Target, universal stress protein F from Shimia: MYQHILVPVSFDEDHHTTAALVVAGQLATQGVRVTLLHVMQQVPKYAVNYIPAGFQDEARRAIEVSLETLGAELPHANGVVIEGPVGKSILKWAEANDVDCIVVASHRPSVQDYILGSTATHVARHARCAVHLVR

Starting binder, a nanobody of 121 residues: QVQLVESGGGLVQAGGSLRLSCAASGYTISSKWNGWFRQAPGKEREGVAAMLPSIDAPLYADSVKGRFTISRDKGKNTVYLQMDSLKPEDTATYYCAASKRFLFNIEDFQWGQGTQVTVSS

The two are predicted to dock like this:
Amino acid sequence: MYQHILVPVSFDEDHHTTAALVVAGQLATQGVRVTLLHVMQQVPKYAVNYIPAGFQDEARRAIEVSLETLGAELPHANGVVIEGPVGKSILKWAEANDVDCIVVASHRPSVQDYILGSTATHVARHARCAVHLVR
Amino acid sequence: QVQLVESGGGLVQAGGSLRLSCAASGYTISSKWNGWFRQAPGKEREGVAAMLPSIDAPLYADSVKGRFTISRDKGKNTVYLQMDSLKPEDTATYYCAASKRFLFNIEDFQWGQGTQVTVSS
């Protein structure tokens, strides 16, 4: 059915990442590509003095290793790290790489944890491919 | 409700070691970005070491790499900073920090009150 499934991974909550990977594994039939994607935001100018040189590069490497580990449980999976605004970067990457399904965990806001609108909402509203929202 | 409490600071001679602890309450440390920052008198606060949420991979500033080790104990909900081969330039107030977001958004950081580390020559 699908040929290239994209799974955005945020590392904020392990339960949502696990659920999305399970769904992606169920959707991935023989020969289907699965890409685990993490989007790093750039360090804002006001934070440069707080963030030592080299932190961003080391974070990228650590995230790449983590995506490789997560993807090891899926056939034909690979990890990708990019930089930019989260929702827009997910959509741009998906279009550029012929992604035909995005499997994304949705945050259910709680009184204590609600800070920003969810990446899942942005992806669902603006994607030009199938979106599988995992609760 | 979220609290971060640092301890373990003190006075030490150059070449010595200290272990800082940051006891967390009101959240689970592995679900958040955890870090240590320091501020010397007359200087801006700077990042020293960090751990990403759900990843046991540490990050270090170049000035402390090889001498400092960040770790965490999920059972005690505590983040540690082991500081070895201390130098006078490591003298500062050390702050534990946590953020709900992966990225370095300082406005979202929750801070401890700080613990003083003084390294004499």

The site on the target combines helical residues (D14, Y46, A47, N49, Y50, F55, Q56, E58, A59, A62, I63 and S66), strand residues H38 and M40, and loop residues (S10 to D12, Q41 to P44, I51 and P52). Numbering runs sequentially along each chain, without an antibody scheme. All structures and binding changes here are computed for each variant rather than measured. The starting nanobody, which has no reliable modelled position on the target, is our first lead, and every change is made to the binder.

## Mutant 1: S54T and L59V

It seems from the prediction that the S54T, L59V mutant binds about as strongly as the current lead. Both changes put β-branched side chains into CDR2, one of the nanobody's three binding loops. Neither design settles into a dependable pose, so there are no contacts to compare, and the starting sequence stays.

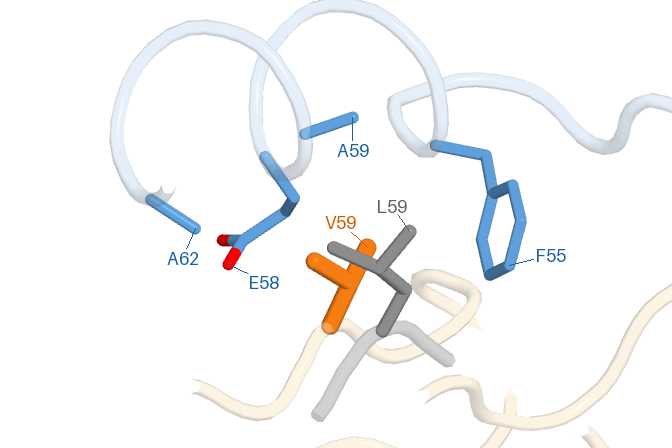
L59V near target F55, E58, A59 and A62, with the old side chain gray, the new one orange and target residues blue. Throughout, dashed lines are the polar contacts of just the one model drawn; a bond that most other predictions lack is treated as absent in the text.

## Mutant 2: S54A

Predicted affinity after S54A is essentially unchanged. Alanine removes the hydroxyl from this CDR2 serine. With the binder's placement still uncertain, this says little about what the hydroxyl can do in a formed interface, and the change is dropped.

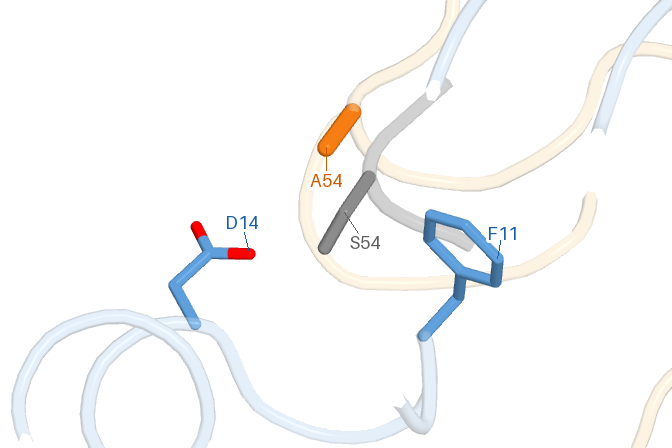
S54A with target F11 and D14.

## Mutant 3: A57Y

If we introduce A57Y, the model shows tighter binding. The binder now has a well-defined pose, in which the new CDR2 tyrosine hydrogen-bonds to target E58 and rests against both E58 and A62. Tyrosine offers a broad ring and a hydrogen-bonding group where alanine has only a methyl, which plausibly anchors the loop on this partly polar helix. The A57Y mutant becomes the current lead.

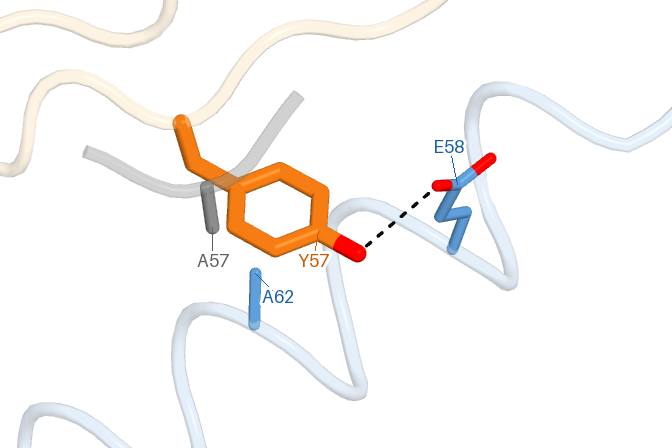
A57Y with target E58 and A62.

## Mutant 4: R101K

Swap in R101K and the binder is predicted to bind much like the current lead. The CDR3 arginine only grazes target Q41, whereas lysine lies against it. Both side chains are long and positively charged, and the closer contact brings no evident gain, so R101 stays.

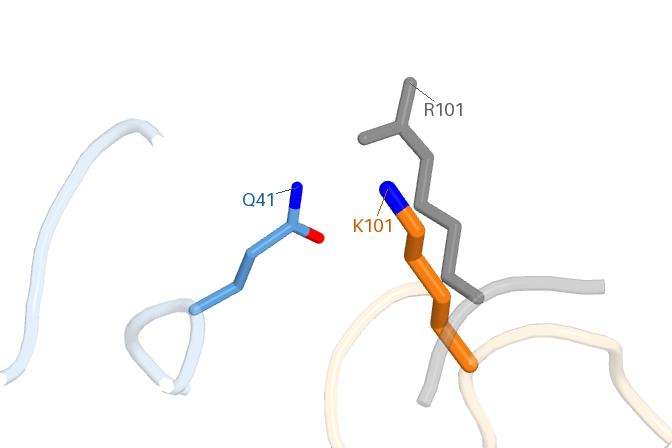
R101K with target Q41.

## Mutant 5: I106V

According to the prediction, the I106V mutant binds no differently from the current lead. In CDR3, I106 touches target A47 and Y50, while the shorter valine keeps only Y50. The hydrogen bond to target Y46 also passes from binder E107 to N105. The A47 contact appears dispensable, but nothing is gained and I106 remains.

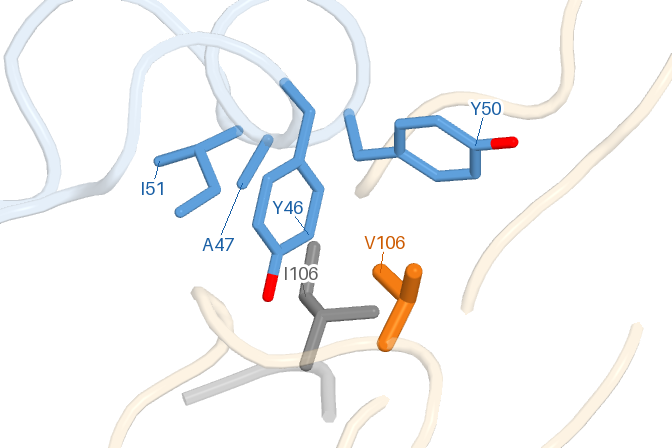
I106V with target Y46, A47, Y50 and I51.

## Mutant 6: F102L

The F102L mutant seems, in the model, to bind about as well as the current lead. The CDR3 phenylalanine nestles against target F11, H38 and I63, while leucine makes no lasting contact. Losing that aromatic packing might be expected to hurt, and the contacts do not explain why it does not. The lead keeps F102.

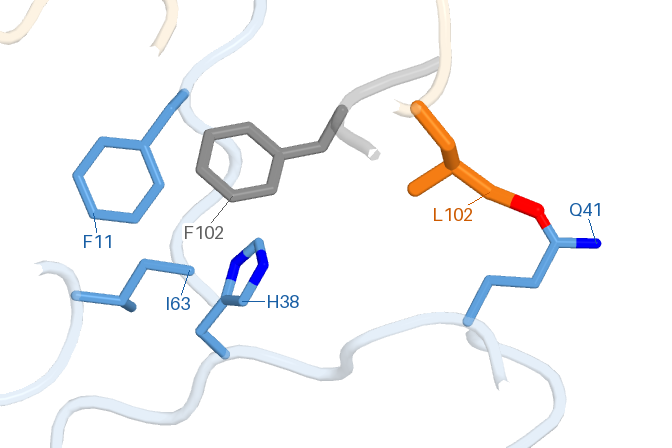
F102L with target F11, H38, Q41 and I63.

## Mutant 7: F102M and I106M

With F102M and I106M together, computed affinity holds steady. Binder M102 leaves the target's F11, H38 and I63 patch and merely brushes Q41, while M106 keeps Y50 but loses A47. Binder F104 also loses target Q56, and E107 gives up its packing and hydrogen bond with target Y46. These losses leave the level outcome unexplained, and neither methionine is kept.

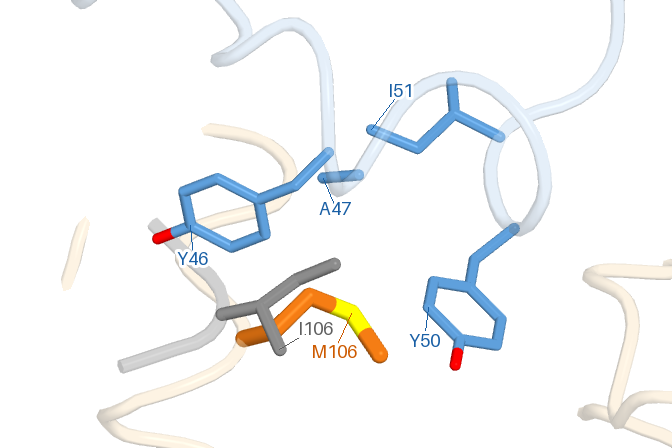
I106M with target Y46, A47, Y50 and I51.

## Mutant 8: L59D

Introduce L59D and predicted binding becomes far looser. In the current lead, this CDR2 leucine sits against target F55, E58 and A59, but the mutant has no trustworthy pose. Aspartate would strip away hydrophobic surface and put a negative charge beside the target's glutamate, and either could account for the drop. L59 stays.

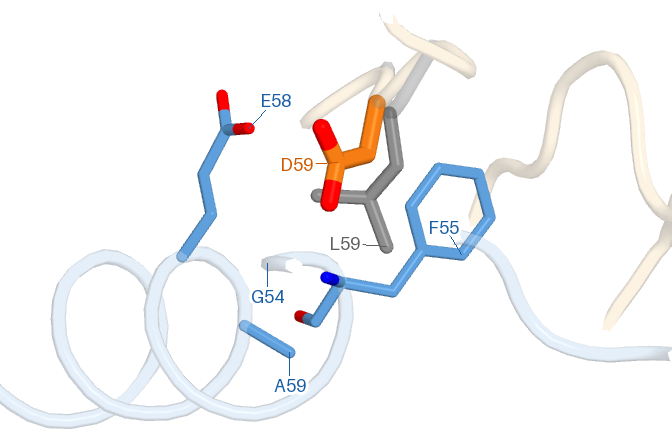
L59D, laid onto the earlier design's pose, with target G54, F55, E58 and A59.

## Mutant 9: S54K and F102L

Swap in S54K and F102L, and modelled binding ends up level with the current lead. Binder S54 both leans on target F11 and hydrogen-bonds to its backbone. Lysine keeps the packing but loses the bond, and L102 again finds no stable partner. Neither the serine's bond nor the phenylalanine's ring looks essential here, though the pair offers no advantage and is dropped.

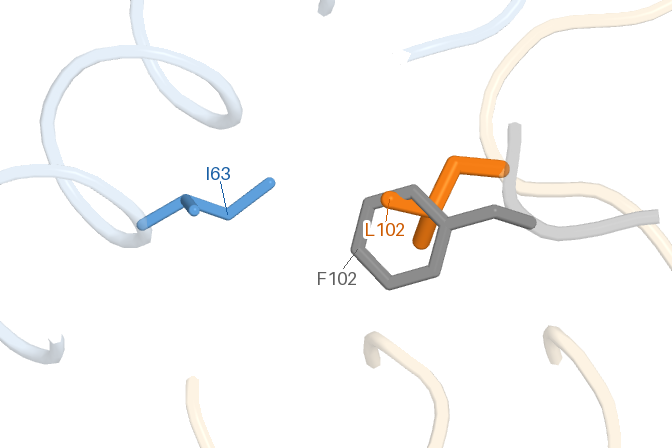
F102L, with the old binder laid onto the new pose, near target I63.

## Mutant 10: F104M

According to the prediction, F104M leaves binding about where it is. The CDR3 phenylalanine lies against target V43, I51 and Q56, whereas methionine settles on Q41 and Q42. A flexible nonpolar side chain can apparently trade one set of neighbors for another at little cost. F104 is retained.

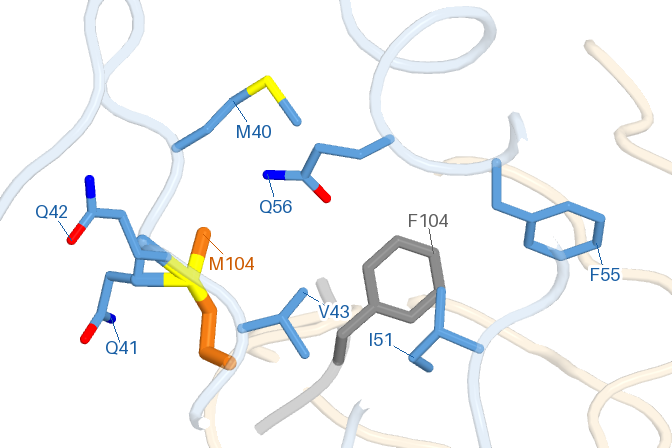
F104M with target M40, Q41, Q42, V43, I51, F55 and Q56.

## Mutant 11: P58L

It seems from the model that the P58L mutant binds far less strongly than the current lead. The CDR2 proline hardly reaches target E58, yet with leucine the pose becomes uncertain. So slight a contact cannot explain the loss. Position 58 lies between binder Y57 and L59, and leucine may disturb how the loop presents them. The change is discarded.

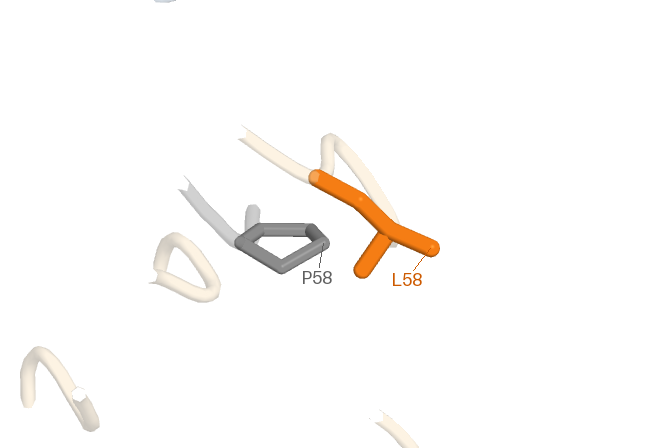
P58L, with no target residue close enough to be drawn.

## Mutant 12: L59F and F104E

Predicted affinity after L59F and F104E is sharply reduced. The binder no longer has a dependable pose, where previously L59 met target F55, E58 and A59, and F104 met target V43, I51 and Q56. A ring might crowd the first spot, and a charge might suit the largely nonpolar second one poorly. Neither change is tested alone, so the cause stays open and both are dropped.

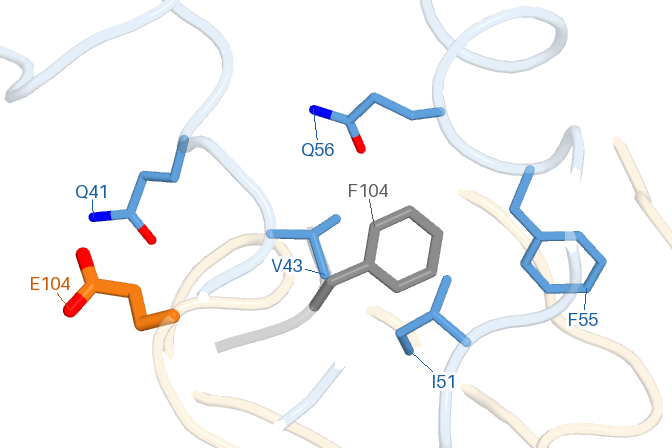
F104E, laid onto the earlier design's pose, with target Q41, V43, I51, F55 and Q56.

## Mutant 13: K100L and F104L

If we introduce K100L and F104L into CDR3, we see steady binding in the prediction. Binder K100 has only a glancing contact with target D12, and L100 has no persistent one. L104 keeps target I51 and Q56 but loses V43, and binder E44 loses its hydrogen bond to target N49. As with methionine, a nonpolar replacement at 104 seems tolerated. The lead is unchanged.

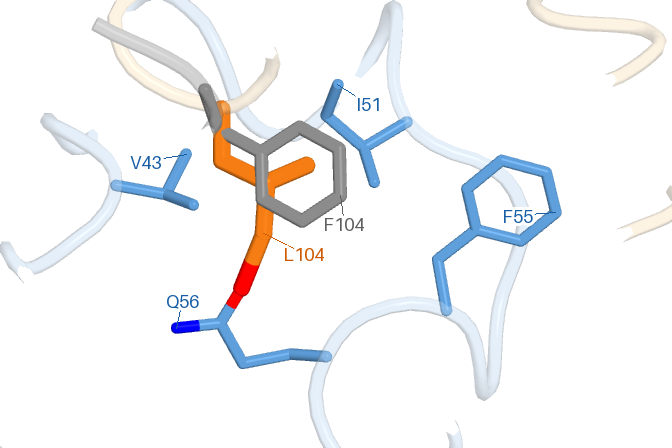
F104L with target V43, I51, F55 and Q56.

## Mutant 14: L52I and P58K

Swap in L52I and P58K, and the nanobody is predicted to be a much weaker binder. In the current lead, CDR2 residue L52 rests on target A59 and P58 skims target E58, but the mutant cannot be placed with confidence. The earlier P58L result makes position 58 a suspect, although isoleucine's branching at 52 could also matter. Neither change is carried forward.

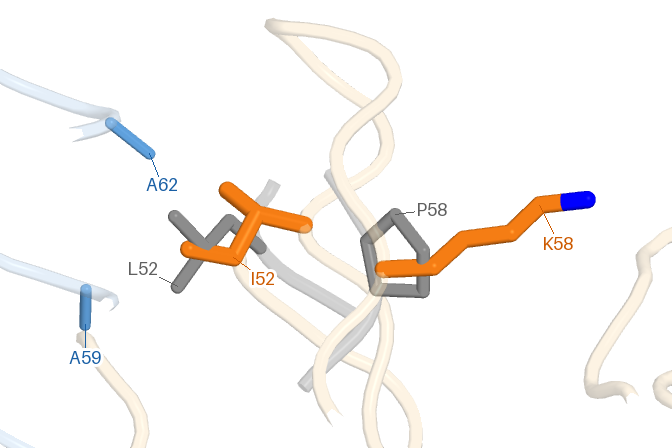
L52I and P58K with target A59 and A62.

## Mutant 15: Y57V and F102R

According to the prediction, the Y57V, F102R mutant binds far worse than the current lead. Its pose is no longer reliable. Valine lacks the ring and hydroxyl that binder Y57 brings to target E58 and A62, while arginine puts a charge where F102 meets target F11, H38 and I63. Losing the tyrosine is a plausible cause given the A57Y result, but the effects cannot be separated. Both changes are dropped.

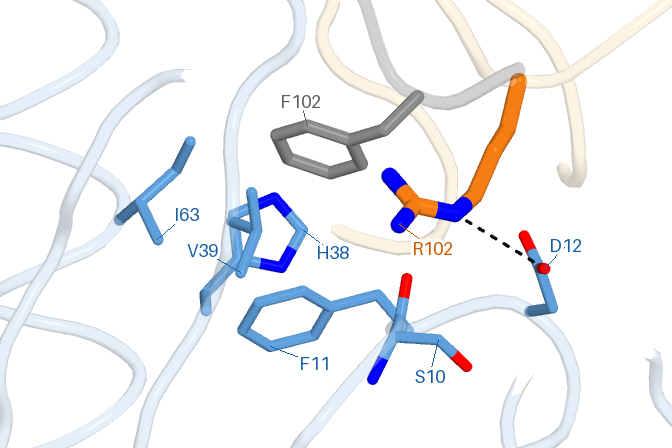
F102R with target S10, F11, D12, H38, V39 and I63.

## Mutant 16: S54P

The S54P mutant seems, by computation, to bind less strongly than the current lead. The serine's packing and backbone hydrogen bond at target F11 give way to an uncertain pose. The lysine mutant loses that bond without evident cost, so the likelier problem is proline itself, which restricts the loop's backbone and lacks an amide hydrogen. S54 stays.

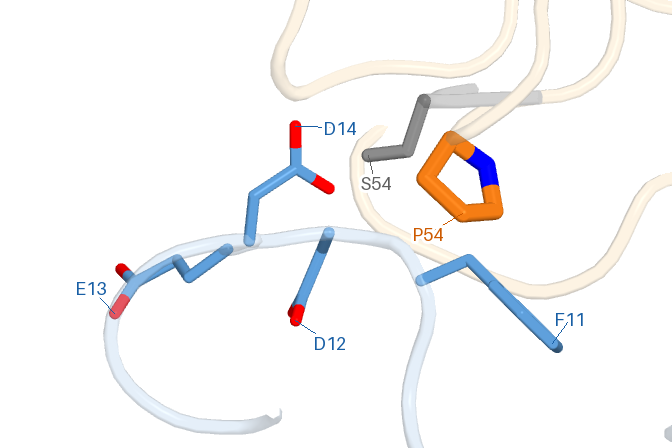
S54P, laid onto the earlier design's pose, with target F11, D12, E13 and D14.

## Mutant 17: L103T and D108Y

Predicted affinity after L103T and D108Y is improved. Neither original CDR3 residue holds a consistent contact, but T103 now lies against target Q41 and Y108 just reaches it. Binder F104 gains target A59 and N105 gains target P44, although binder E44 loses its hydrogen bond to target N49. CDR3 may be seating more closely, but neither change can be credited alone. Both join A57Y in the new lead.

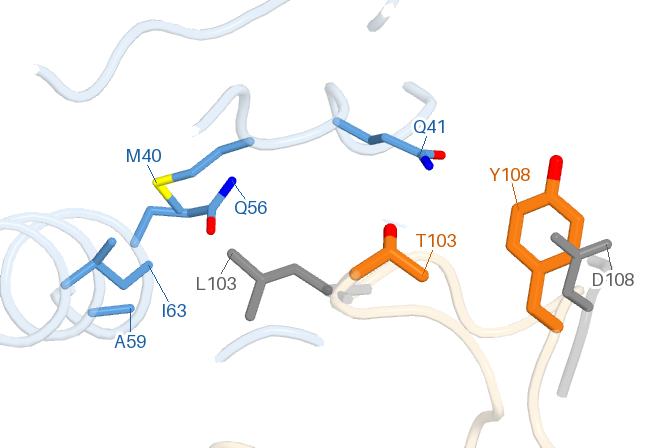
L103T and D108Y with target M40, Q41, Q56, A59 and I63.

## Mutant 18: P58N

If we introduce P58N, the model shows much tighter binding. Asparagine, like proline, scarcely touches target E58, and the new contacts appear in CDR3. The backbone of binder F102 hydrogen-bonds to target D12, T103 hydrogen-bonds to target Q41, and F104 reaches target M40, while binder L52 loses target A59.

The effect looks indirect. Simply removing proline is unlikely to be enough, since the leucine and lysine mutants fare badly, albeit on the earlier lead. Asparagine is small, polar and comfortable in turns, so it may let CDR2 take a shape that seats the whole binder better. P58N is kept.

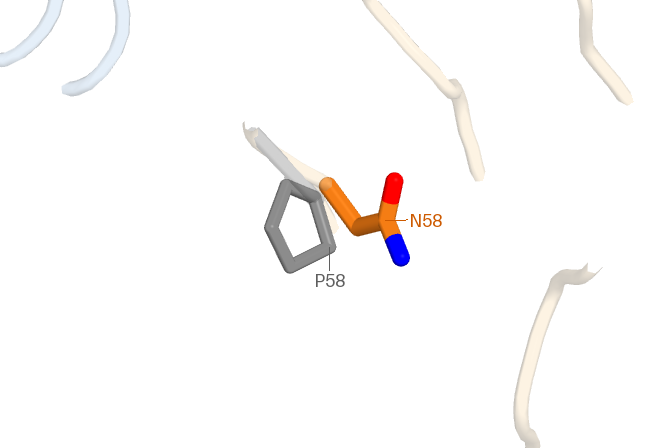
P58N, with no target residue close enough to be drawn.

## What the predictions favor

The best design overall carries A57Y, P58N, L103T and D108Y. It has a confidently modelled interface and is predicted to bind far better than the start.

Final sequence: QVQLVESGGGLVQAGGSLRLSCAASGYTISSKWNGWFRQAPGKEREGVAAMLPSIDYNLYADSVKGRFTISRDKGKNTVYLQMDSLKPEDTATYYCAASKRFTFNIEYFQWGQGTQVTVSS

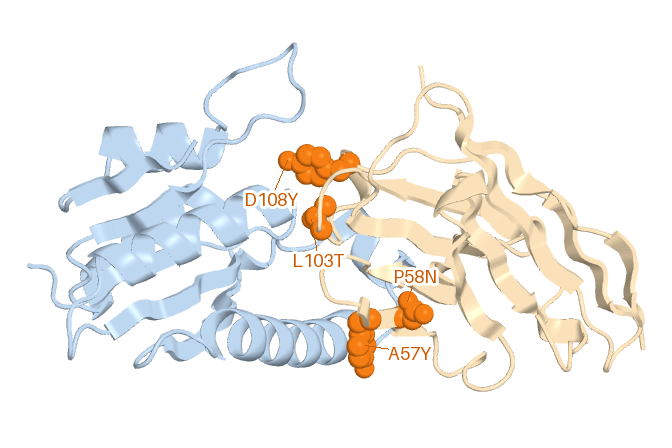
The final complex, with the target pale blue, the binder pale orange and side chains that differ from the start as orange spheres.

In CDR2, the predictions favor tyrosine at 57 to pack and hydrogen-bond at target E58, asparagine at 58, and leucine at 59 against target F55 and E58. Binder S54 and I55 cover target F11, with I55 also reaching the helix at A62, I63 and S66.

In CDR3, nonpolar side chains suit 102, 104 and 106. F102 meets target F11, H38 and I63, F104 spans target M40, I51, F55, Q56 and A59, and I106 lies on target A47 and Y50. The other nonpolar residues tried at these positions are tolerated but bring no gain. T103, favored together with Y108, supplies a hydrogen bond to target Q41.

Polar contacts complete the modelled interface, with binder R101 forming a salt bridge to target D12 and E107 hydrogen-bonding to target Y46. The framework contributes too: binder K65 pairs with target E58, and F37, R45 and G47 gather around target Y50.

The predictions argue against proline at binder position 54, leucine at 58 and aspartate at 59. Lysine at 58, phenylalanine at 59, valine at 57, isoleucine at 52 and charges at 102 or 104 also deserve caution, though each appears only in a pair of changes that weakens predicted binding.